# A nanobody against the loops of UPF0235 protein CBW21_02590

A proline, the second of two in a row, sits in a nonpolar loop of the bacterial UPF0235 protein CBW21_02590, the target of this study. Other loops of the site carry lysine and arginine, so a binder meets both hydrophobic and charged surfaces. The complexes described here are models, and every binding outcome is a prediction drawn from them rather than a measurement.

Target sequence: MKPWLSCHDGHVRLTLHVQPGAKKTEAAGEHGECLKLRLAAPPVDGKANAALLAWLADRFGVAKRDVELLSGDKSRHKVVRIACGLDAAEALDRLGFH

Starting nanobody: DVQLVESGGGLVQPGGSLRLSCAASGFTFDDYDMGWFRQAPGKEREFIGSINLGYGEIFYAVSEKGRFTISRDNSKNTLYLQMNSLRPEDTAVYYCAAISDDDEGDSFKYWGQGTLVTVSS

Modelled complex:
Amino acid sequence: MKPWLSCHDGHVRLTLHVQPGAKKTEAAGEHGECLKLRLAAPPVDGKANAALLAWLADRFGVAKRDVELLSGDKSRHKVVRIACGLDAAEALDRLGFH
Amino acid sequence: DVQLVESGGGLVQPGGSLRLSCAASGFTFDDYDMGWFRQAPGKEREFIGSINLGYGEIFYAVSEKGRFTISRDNSKNTLYLQMNSLRPEDTAVYYCAAISDDDEGDSFKYWGQGTLVTVSS
Repeated sequence: MKPWLSCHDGHVRLTLHVQPGAKKTEAAGEHGECLKLRLAAPPVDGKANAALLAWLADRFGVAKRDVELLSGDKSRHKVVRIACGLDAAEALDRLGFH
Repeated sequence: DVQLVESGGGLVQPGGSLRLSCAASGFTFDDYDMGWFRQAPGKEREFIGSINLGYGEIFYAVSEKGRFTISRDNSKNTLYLQMNSLRPEDTAVYYCAAISDDDEGDSFKYWGQGTLVTVSS
């Protein structure tokens, strides 16, 4: 059981530590109790959040409106909810977490 | 204590080149993301580019057109900004900035005092 992943009632919830300024977006292990995500976006608030939500929508095969930033608008520690019916194994696969 | 000191600013003619340095103390480069910003008079602070911790990947602002190059020398704990083909609109105070992986906040936390670059004929 990963402390940063919750799959419940048609939603996946992720607790992330986001590092912007990367050349490509990818899961990069764990940071504390968070999934560490390297993000290909400028380290500027509005651009980092938009890139994160778009990437998650693409990885999970959902519309952008199905990905919601629940907290961390101005923090590297972010909580995101994705409207999809995936279980934990499927979510890990979509994230490329190994 | 994290401290950043920029240097290398000055007066340069259009078309010229300048290399800025950011001497860092109180941390090792592998533990911090670092970046360069600038602020022209009357304008908002503008992101130039960054280098990320651990991987050393360099990310440039989309508008940067390849005239600026970021590099670092870990043995000197120094970040560099090489600026070529300078234009009058590059006139600004240039800032070095840093943030660790463990810091709160979503943008750079530590800032230098800045070094002035003036591009004028």

Residues are numbered sequentially along each chain, with no antibody scheme, and belong to the nanobody unless marked as the target's. At the start, framework F47 lies against that proline, target P43, and its neighbours. CDR2 reaches target G21, K23 and R38, while CDR3 meets target H17, K74 and R76, among others. Each mutant is made from the best design so far and compared with it.

## The acidic CDR3 loop

The CDR3 mutant E104→D + S107→P is predicted to bind worse than the start. E104 has no lasting target contact, and S107 only grazes target P43 and D45. The mutant cannot be placed reliably on the target. Proline may restrict the loop's shape, but its effect cannot be separated from that of the shorter acid.

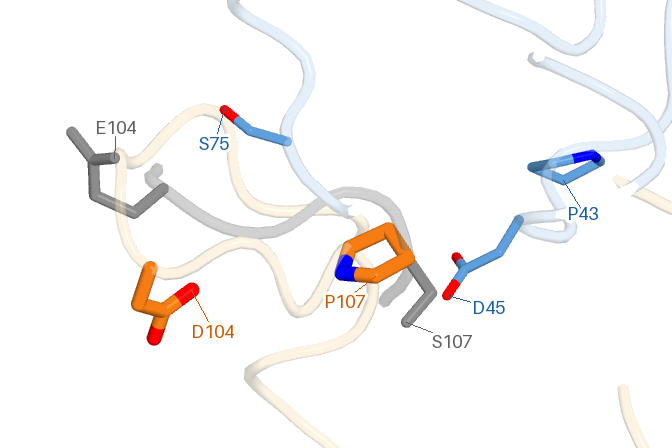
E104→D + S107→P laid onto the earlier design's pose, with old side chains in gray, new ones in orange and target P43, D45 and S75 in blue. The close-ups each come from a single predicted structure, whose polar contacts are dashed; only those that persist from model to model count as bonds in the text.

With S100→E, also in CDR3, predicted affinity decreases. The serine has no stable partner on the target and the mutant's placement is uncertain, so contacts do not explain the loss. The starting design stays.

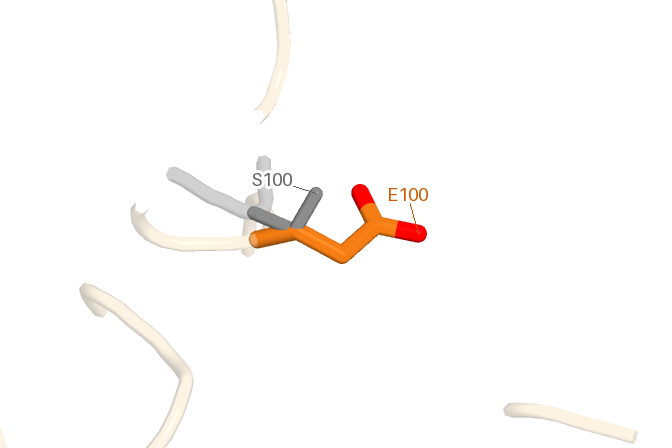
S100→E, with no target residue near enough to be drawn.

## CDR2 and the target's glycine loop

The CDR2 swap E57→N is predicted to bind far better, and it is carried forward. Glutamate forms a salt bridge with target R38 and rests against target K23. Asparagine gives up the bridge, keeps the lysine contact and hydrogen-bonds to the backbone of target G21 and A22. Its amide can donate as well as accept hydrogen bonds, which probably suits this exposed backbone. Elsewhere, D33 leaves target Q19 and R76 to join I99 on target P43, and S100 gains a backbone hydrogen bond to target R76.

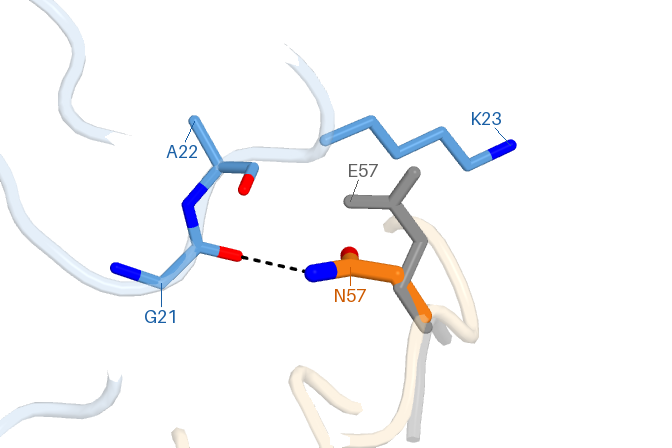
E57→N beside target G21, A22 and K23, with the old binder laid onto the new pose.

## CDR3 and the target's basic loop

Predicted affinity decreases for N57→D + D106→L. In CDR2, aspartate restores the salt bridge to target R38 but loses the bonds to target G21 and A22. In CDR3, leucine keeps the backbone bond to target K74 and trades a salt bridge with target K78 for contact with target P20, D45 and A48. Either loss of polar contact could be responsible.

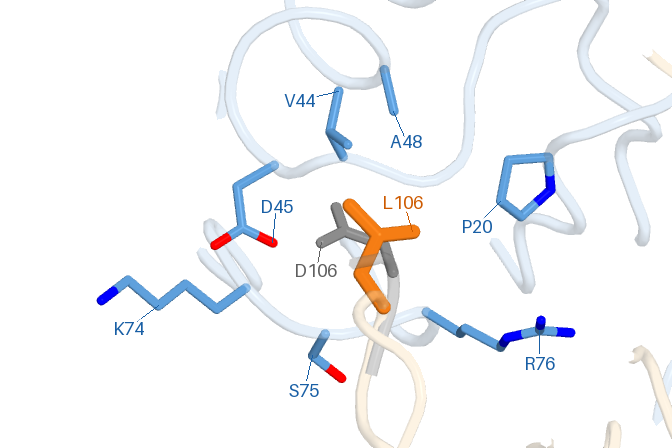
D106→L among target P20, V44, D45, A48, K74, S75 and R76.

With G105→S in CDR3, predicted affinity increases, and the serine joins N57 in the best design so far. Both residues make a backbone hydrogen bond to target R76, so the gain has no direct explanation in their contacts. Nearby, S107 shifts from hydrogen bonding with target D45 to resting against target V44 and D45. Serine is less flexible than glycine and may steady the loop.

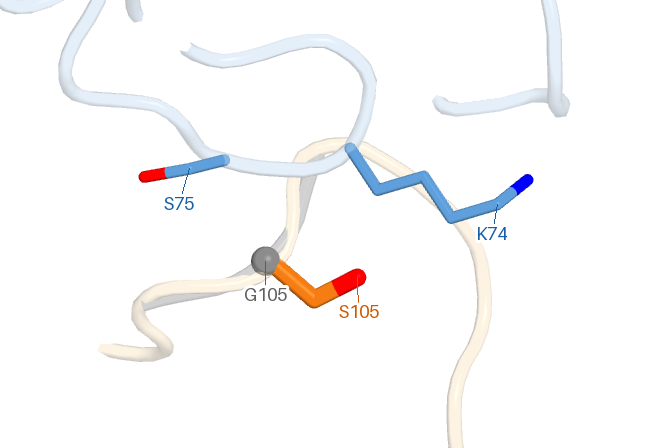
G105→S next to target K74 and S75.

## Around the target's proline pair

The CDR3 mutant I99→Y + D101→S is predicted to bind far worse. Before the swaps, I99 lies against target P43 and D101 makes backbone hydrogen bonds to target Q19 and R76. Afterwards no dependable binding geometry emerges. Tyrosine may crowd the proline, or the loop may miss an acid near the arginine.

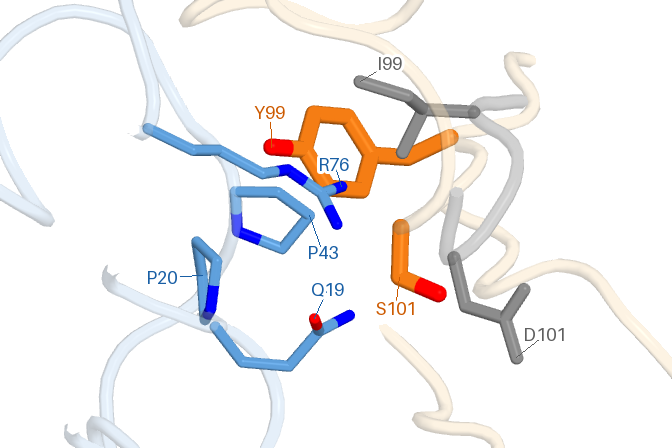
I99→Y + D101→S laid onto the earlier design's pose, with target Q19, P20, P43 and R76.

In CDR1, D33→L leaves predicted affinity about the same and is not kept. Aspartate already touches target P43, and leucine adds target P20. N52 gains a hydrogen bond to the backbone of target G21 while N57 loses its bond to target A22, so small gains and losses may cancel.

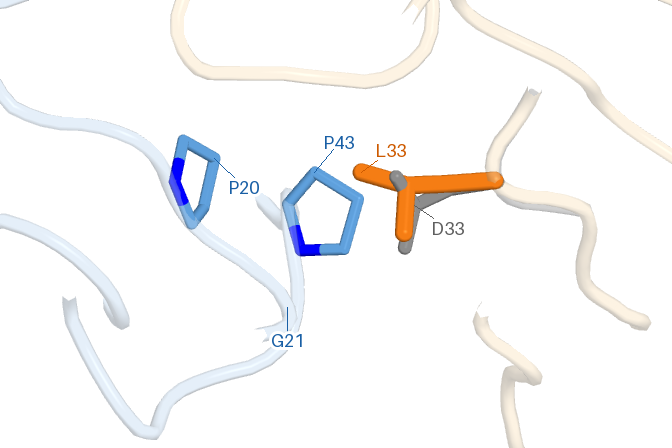
D33→L facing target P20, G21 and P43.

For D33→W + S105→N, predicted affinity decreases sharply. Tryptophan spreads from target P43 onto target Q19, P20 and R76, while asparagine preserves the backbone bond from position 105 to target R76. I99 loses its contact with target P43, which suggests that the large ring displaces a neighbour, although the CDR3 swap may contribute too.

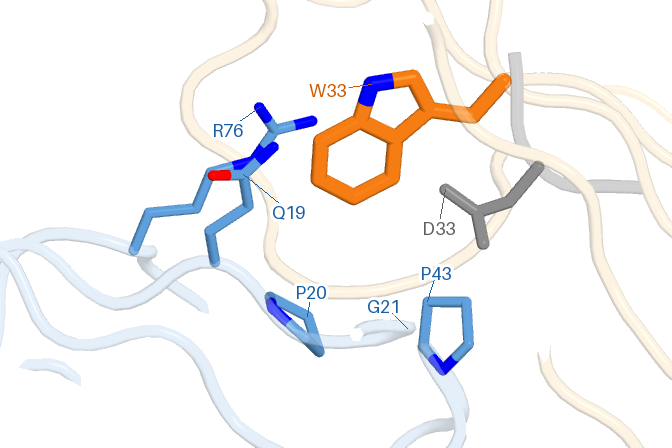
D33→W with target Q19, P20, G21, P43 and R76.

The mutant D33→L + Y55→S is predicted to bind better, and both swaps are carried forward. Leucine rests on target P43, as aspartate does. In CDR2, Y55 only brushes target K23 and serine makes no lasting contact, but nearby N52 now lies against target G21 and bonds to its backbone. Since D33→L alone makes little difference, the gain appears to need Y55→S, by itself or together with the leucine. Removing the ring may let CDR2 settle more closely.

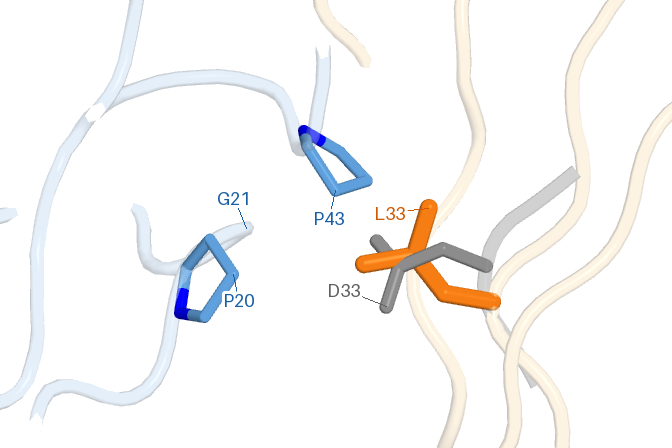
D33→L near target P20, G21 and P43.

## Side chains and backbone along CDR3 and CDR2

Predicted affinity decreases with the CDR3 swap D106→F. Aspartate touches target A48, K74 and K78 and forms a salt bridge with the last. Phenylalanine keeps the backbone bond to target K74 and reaches further, to target V18, P20, N49, S75 and R76. The salt bridge disappears, however, and F37, I99 and F108 lose contacts with target P43 or V44. Broader packing here apparently fails to repay those losses.

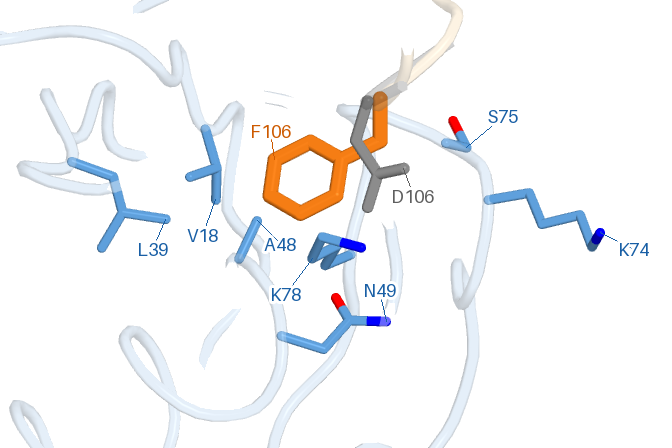
D106→F amid target V18, L39, A48, N49, K74, S75 and K78.

Combining N52→D + E104→V gives a mutant that is predicted to bind much worse. N52 in CDR2 bonds to the backbone of target G21, and E104 in CDR3 now pairs backbone to backbone with target R76. The mutant's position on the target is unresolved. Aspartate lacks the amide's hydrogen-bond donor, and branched valine may alter the loop's course, so either swap could be at fault.

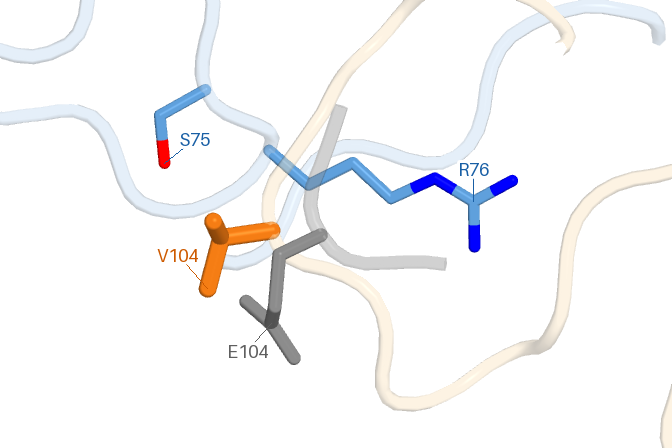
E104→V beside target S75 and R76.

## CDR2 and CDR1 between the glycine and proline loops

With F59→V in CDR2, predicted affinity decreases steeply. The phenyl ring spans two target loops, touching G21 in one and A40, A41 and P42 in the other, whereas valine scarcely reaches target P42. Hydrogen bonds from N57 to target A22 and from the D101 backbone to target Q19 also go. The ring probably helps hold these polar contacts in register.

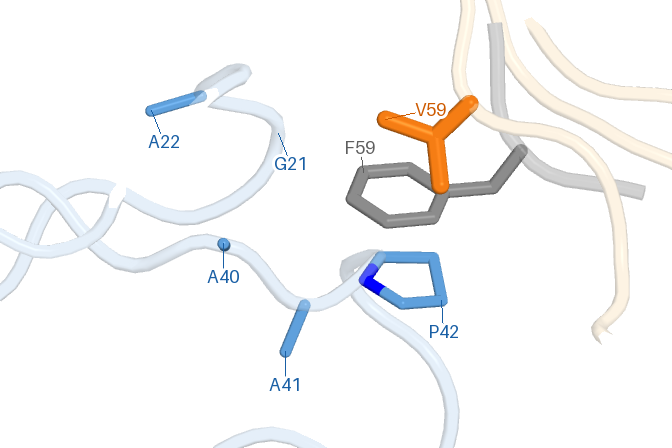
F59→V with target G21, A22, A40, A41 and P42.

The single swap N57→D is predicted to bind far worse. Asparagine bonds to the backbone of target G21 and A22 and leans on target K23, but aspartate holds no steady contact. F59 also slips off target G21 and A40, and I99 off target P43. The two side chains are almost the same size, so the result points to a need for the neutral amide, in agreement with E57→N.

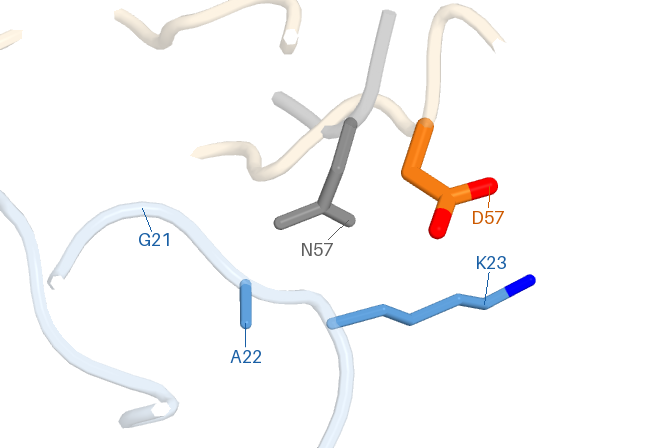
N57→D next to target G21, A22 and K23.

A large decrease in predicted affinity follows L33→F + E104→A. In CDR1, phenylalanine adds target P20 to the contact with target P43. In CDR3, alanine keeps the backbone pairing with target R76 and adds a backbone bond to target S75. D101 loses its backbone bond to target Q19, but the contacts hardly explain so large a change. Bulk at 33 and lost charge at 104 are both possible causes.

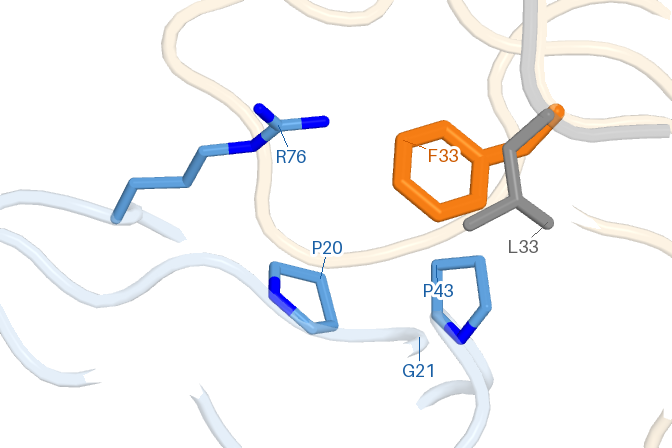
L33→F facing target P20, G21, P43 and R76.

## CDR3 from the proline loop to the basic loop

The CDR3 mutant F108→M is predicted to bind much worse. F108 covers target P43 and V44, and its backbone bonds to that of the proline. With methionine, the models give no trustworthy arrangement of the complex. Aromatic rings stack well on proline, and a flexible chain is probably a poor substitute even though it is hydrophobic.

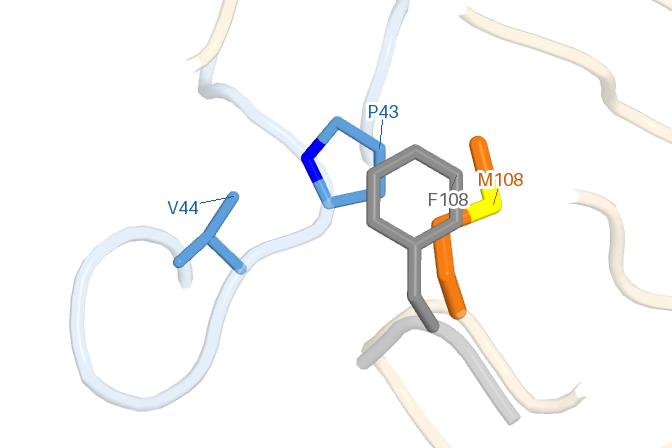
F108→M beside target P43 and V44.

For D106→E, predicted affinity decreases greatly. Glutamate retains both the salt bridge to target K78 and the backbone bond to target K74, but its packing shifts from target A48 and K78 to target S75. I99 and the F108 backbone lose their contacts with target P43. Charge alone seems insufficient, and the extra methylene may push CDR3 out of place.

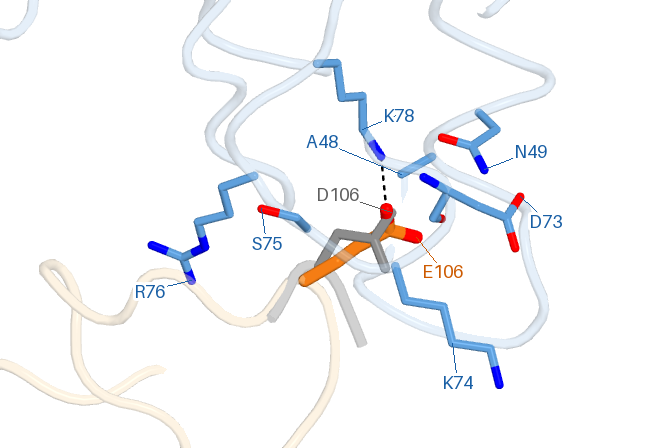
D106→E among target A48, N49, D73, K74, S75, R76 and K78.

The pair D101→L + D103→E is predicted to bind far worse. Both aspartates make backbone hydrogen bonds to target R76, and D101 also bonds to target Q19 through its backbone and side chain. The mutant has no reliable placement. Leucine cannot make that side-chain bond, which may matter, but the longer acid at 103 could share the blame.

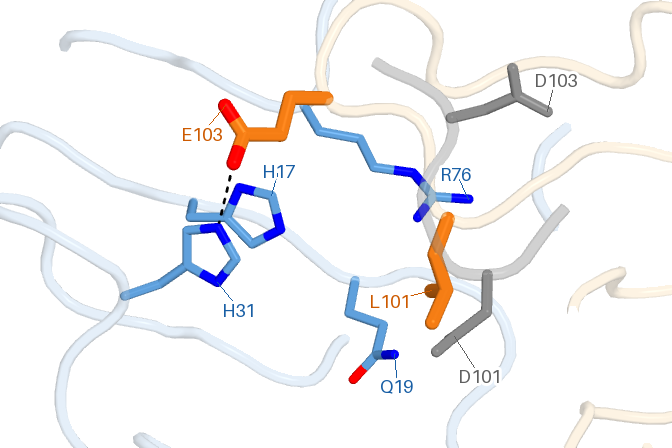
D101→L + D103→E with target H17, Q19, H31 and R76.

## The CDR2 surface facing the prolines

Predicted affinity decreases with F59→Y. Tyrosine keeps the ring's contacts with target G21, A40, A41 and P42 and adds hydrogen bonds to the backbone of target A22, A40 and A41. The contacts therefore do not account for the result. Stripping water from the hydroxyl may cost more than the new bonds return.

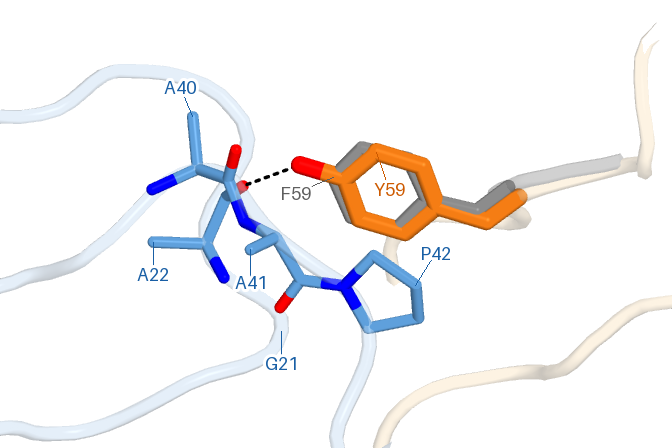
F59→Y with target G21, A22, A40, A41 and P42.

The mutant S50→F is predicted to bind much worse. Serine lies just within reach of target P42 and P43, while phenylalanine presses against both and against target G21. Across the interface, D106 loses its packing against target K78. The ring may act as a wedge where there is room only for a small residue.

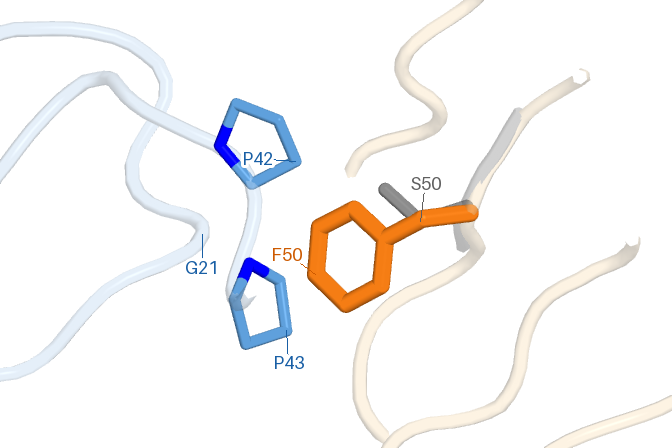
S50→F near target G21, P42 and P43.

## The whole interface

The best design overall carries D33→L + Y55→S + E57→N + G105→S. It is predicted to bind far better than the start, and its interface is modelled with confidence.

Final nanobody: DVQLVESGGGLVQPGGSLRLSCAASGFTFDDYLMGWFRQAPGKEREFIGSINLGSGNIFYAVSEKGRFTISRDNSKNTLYLQMNSLRPEDTAVYYCAAISDDDESDSFKYWGQGTLVTVSS

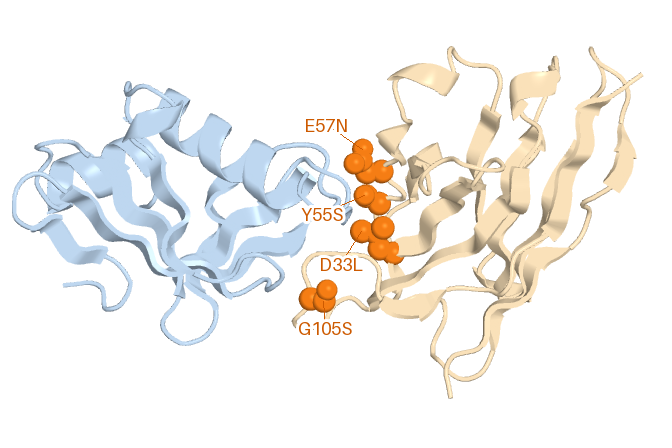
The final complex, with the target in pale blue, the binder in pale orange and the side chains that differ from the start as orange spheres.

The predictions favor a binder that covers the target's stretch from A40 to V44 with closely fitting nonpolar side chains. Phenylalanine is preferred at 59 and 108, supported by L33, F37, F47 and I99, with a small residue at 50. The backbone of target G21 and A22 is best met by a neutral amide at 57, with N52 bonding alongside. Serine is favored at 55, at least in the company of L33.

In CDR3, the predictions favor a loop that gathers backbone hydrogen bonds around target R76, with serine rather than glycine at 105 and with D101 reaching target Q19. Position 106 is best as aspartate, which appears to have both the charge and the length to suit target K78.

The changes to avoid are an acid at 57, valine or tyrosine at 59, methionine at 108, a ring at 50, and a longer or aromatic side chain at 106. Aromatics at 33 and 99 and replacements of D101 or E104 are also suspect, though they are seen only in double mutants. On this target, added contacts at one position often come with lower predicted affinity, so a swap is best judged by what it preserves across the whole interface.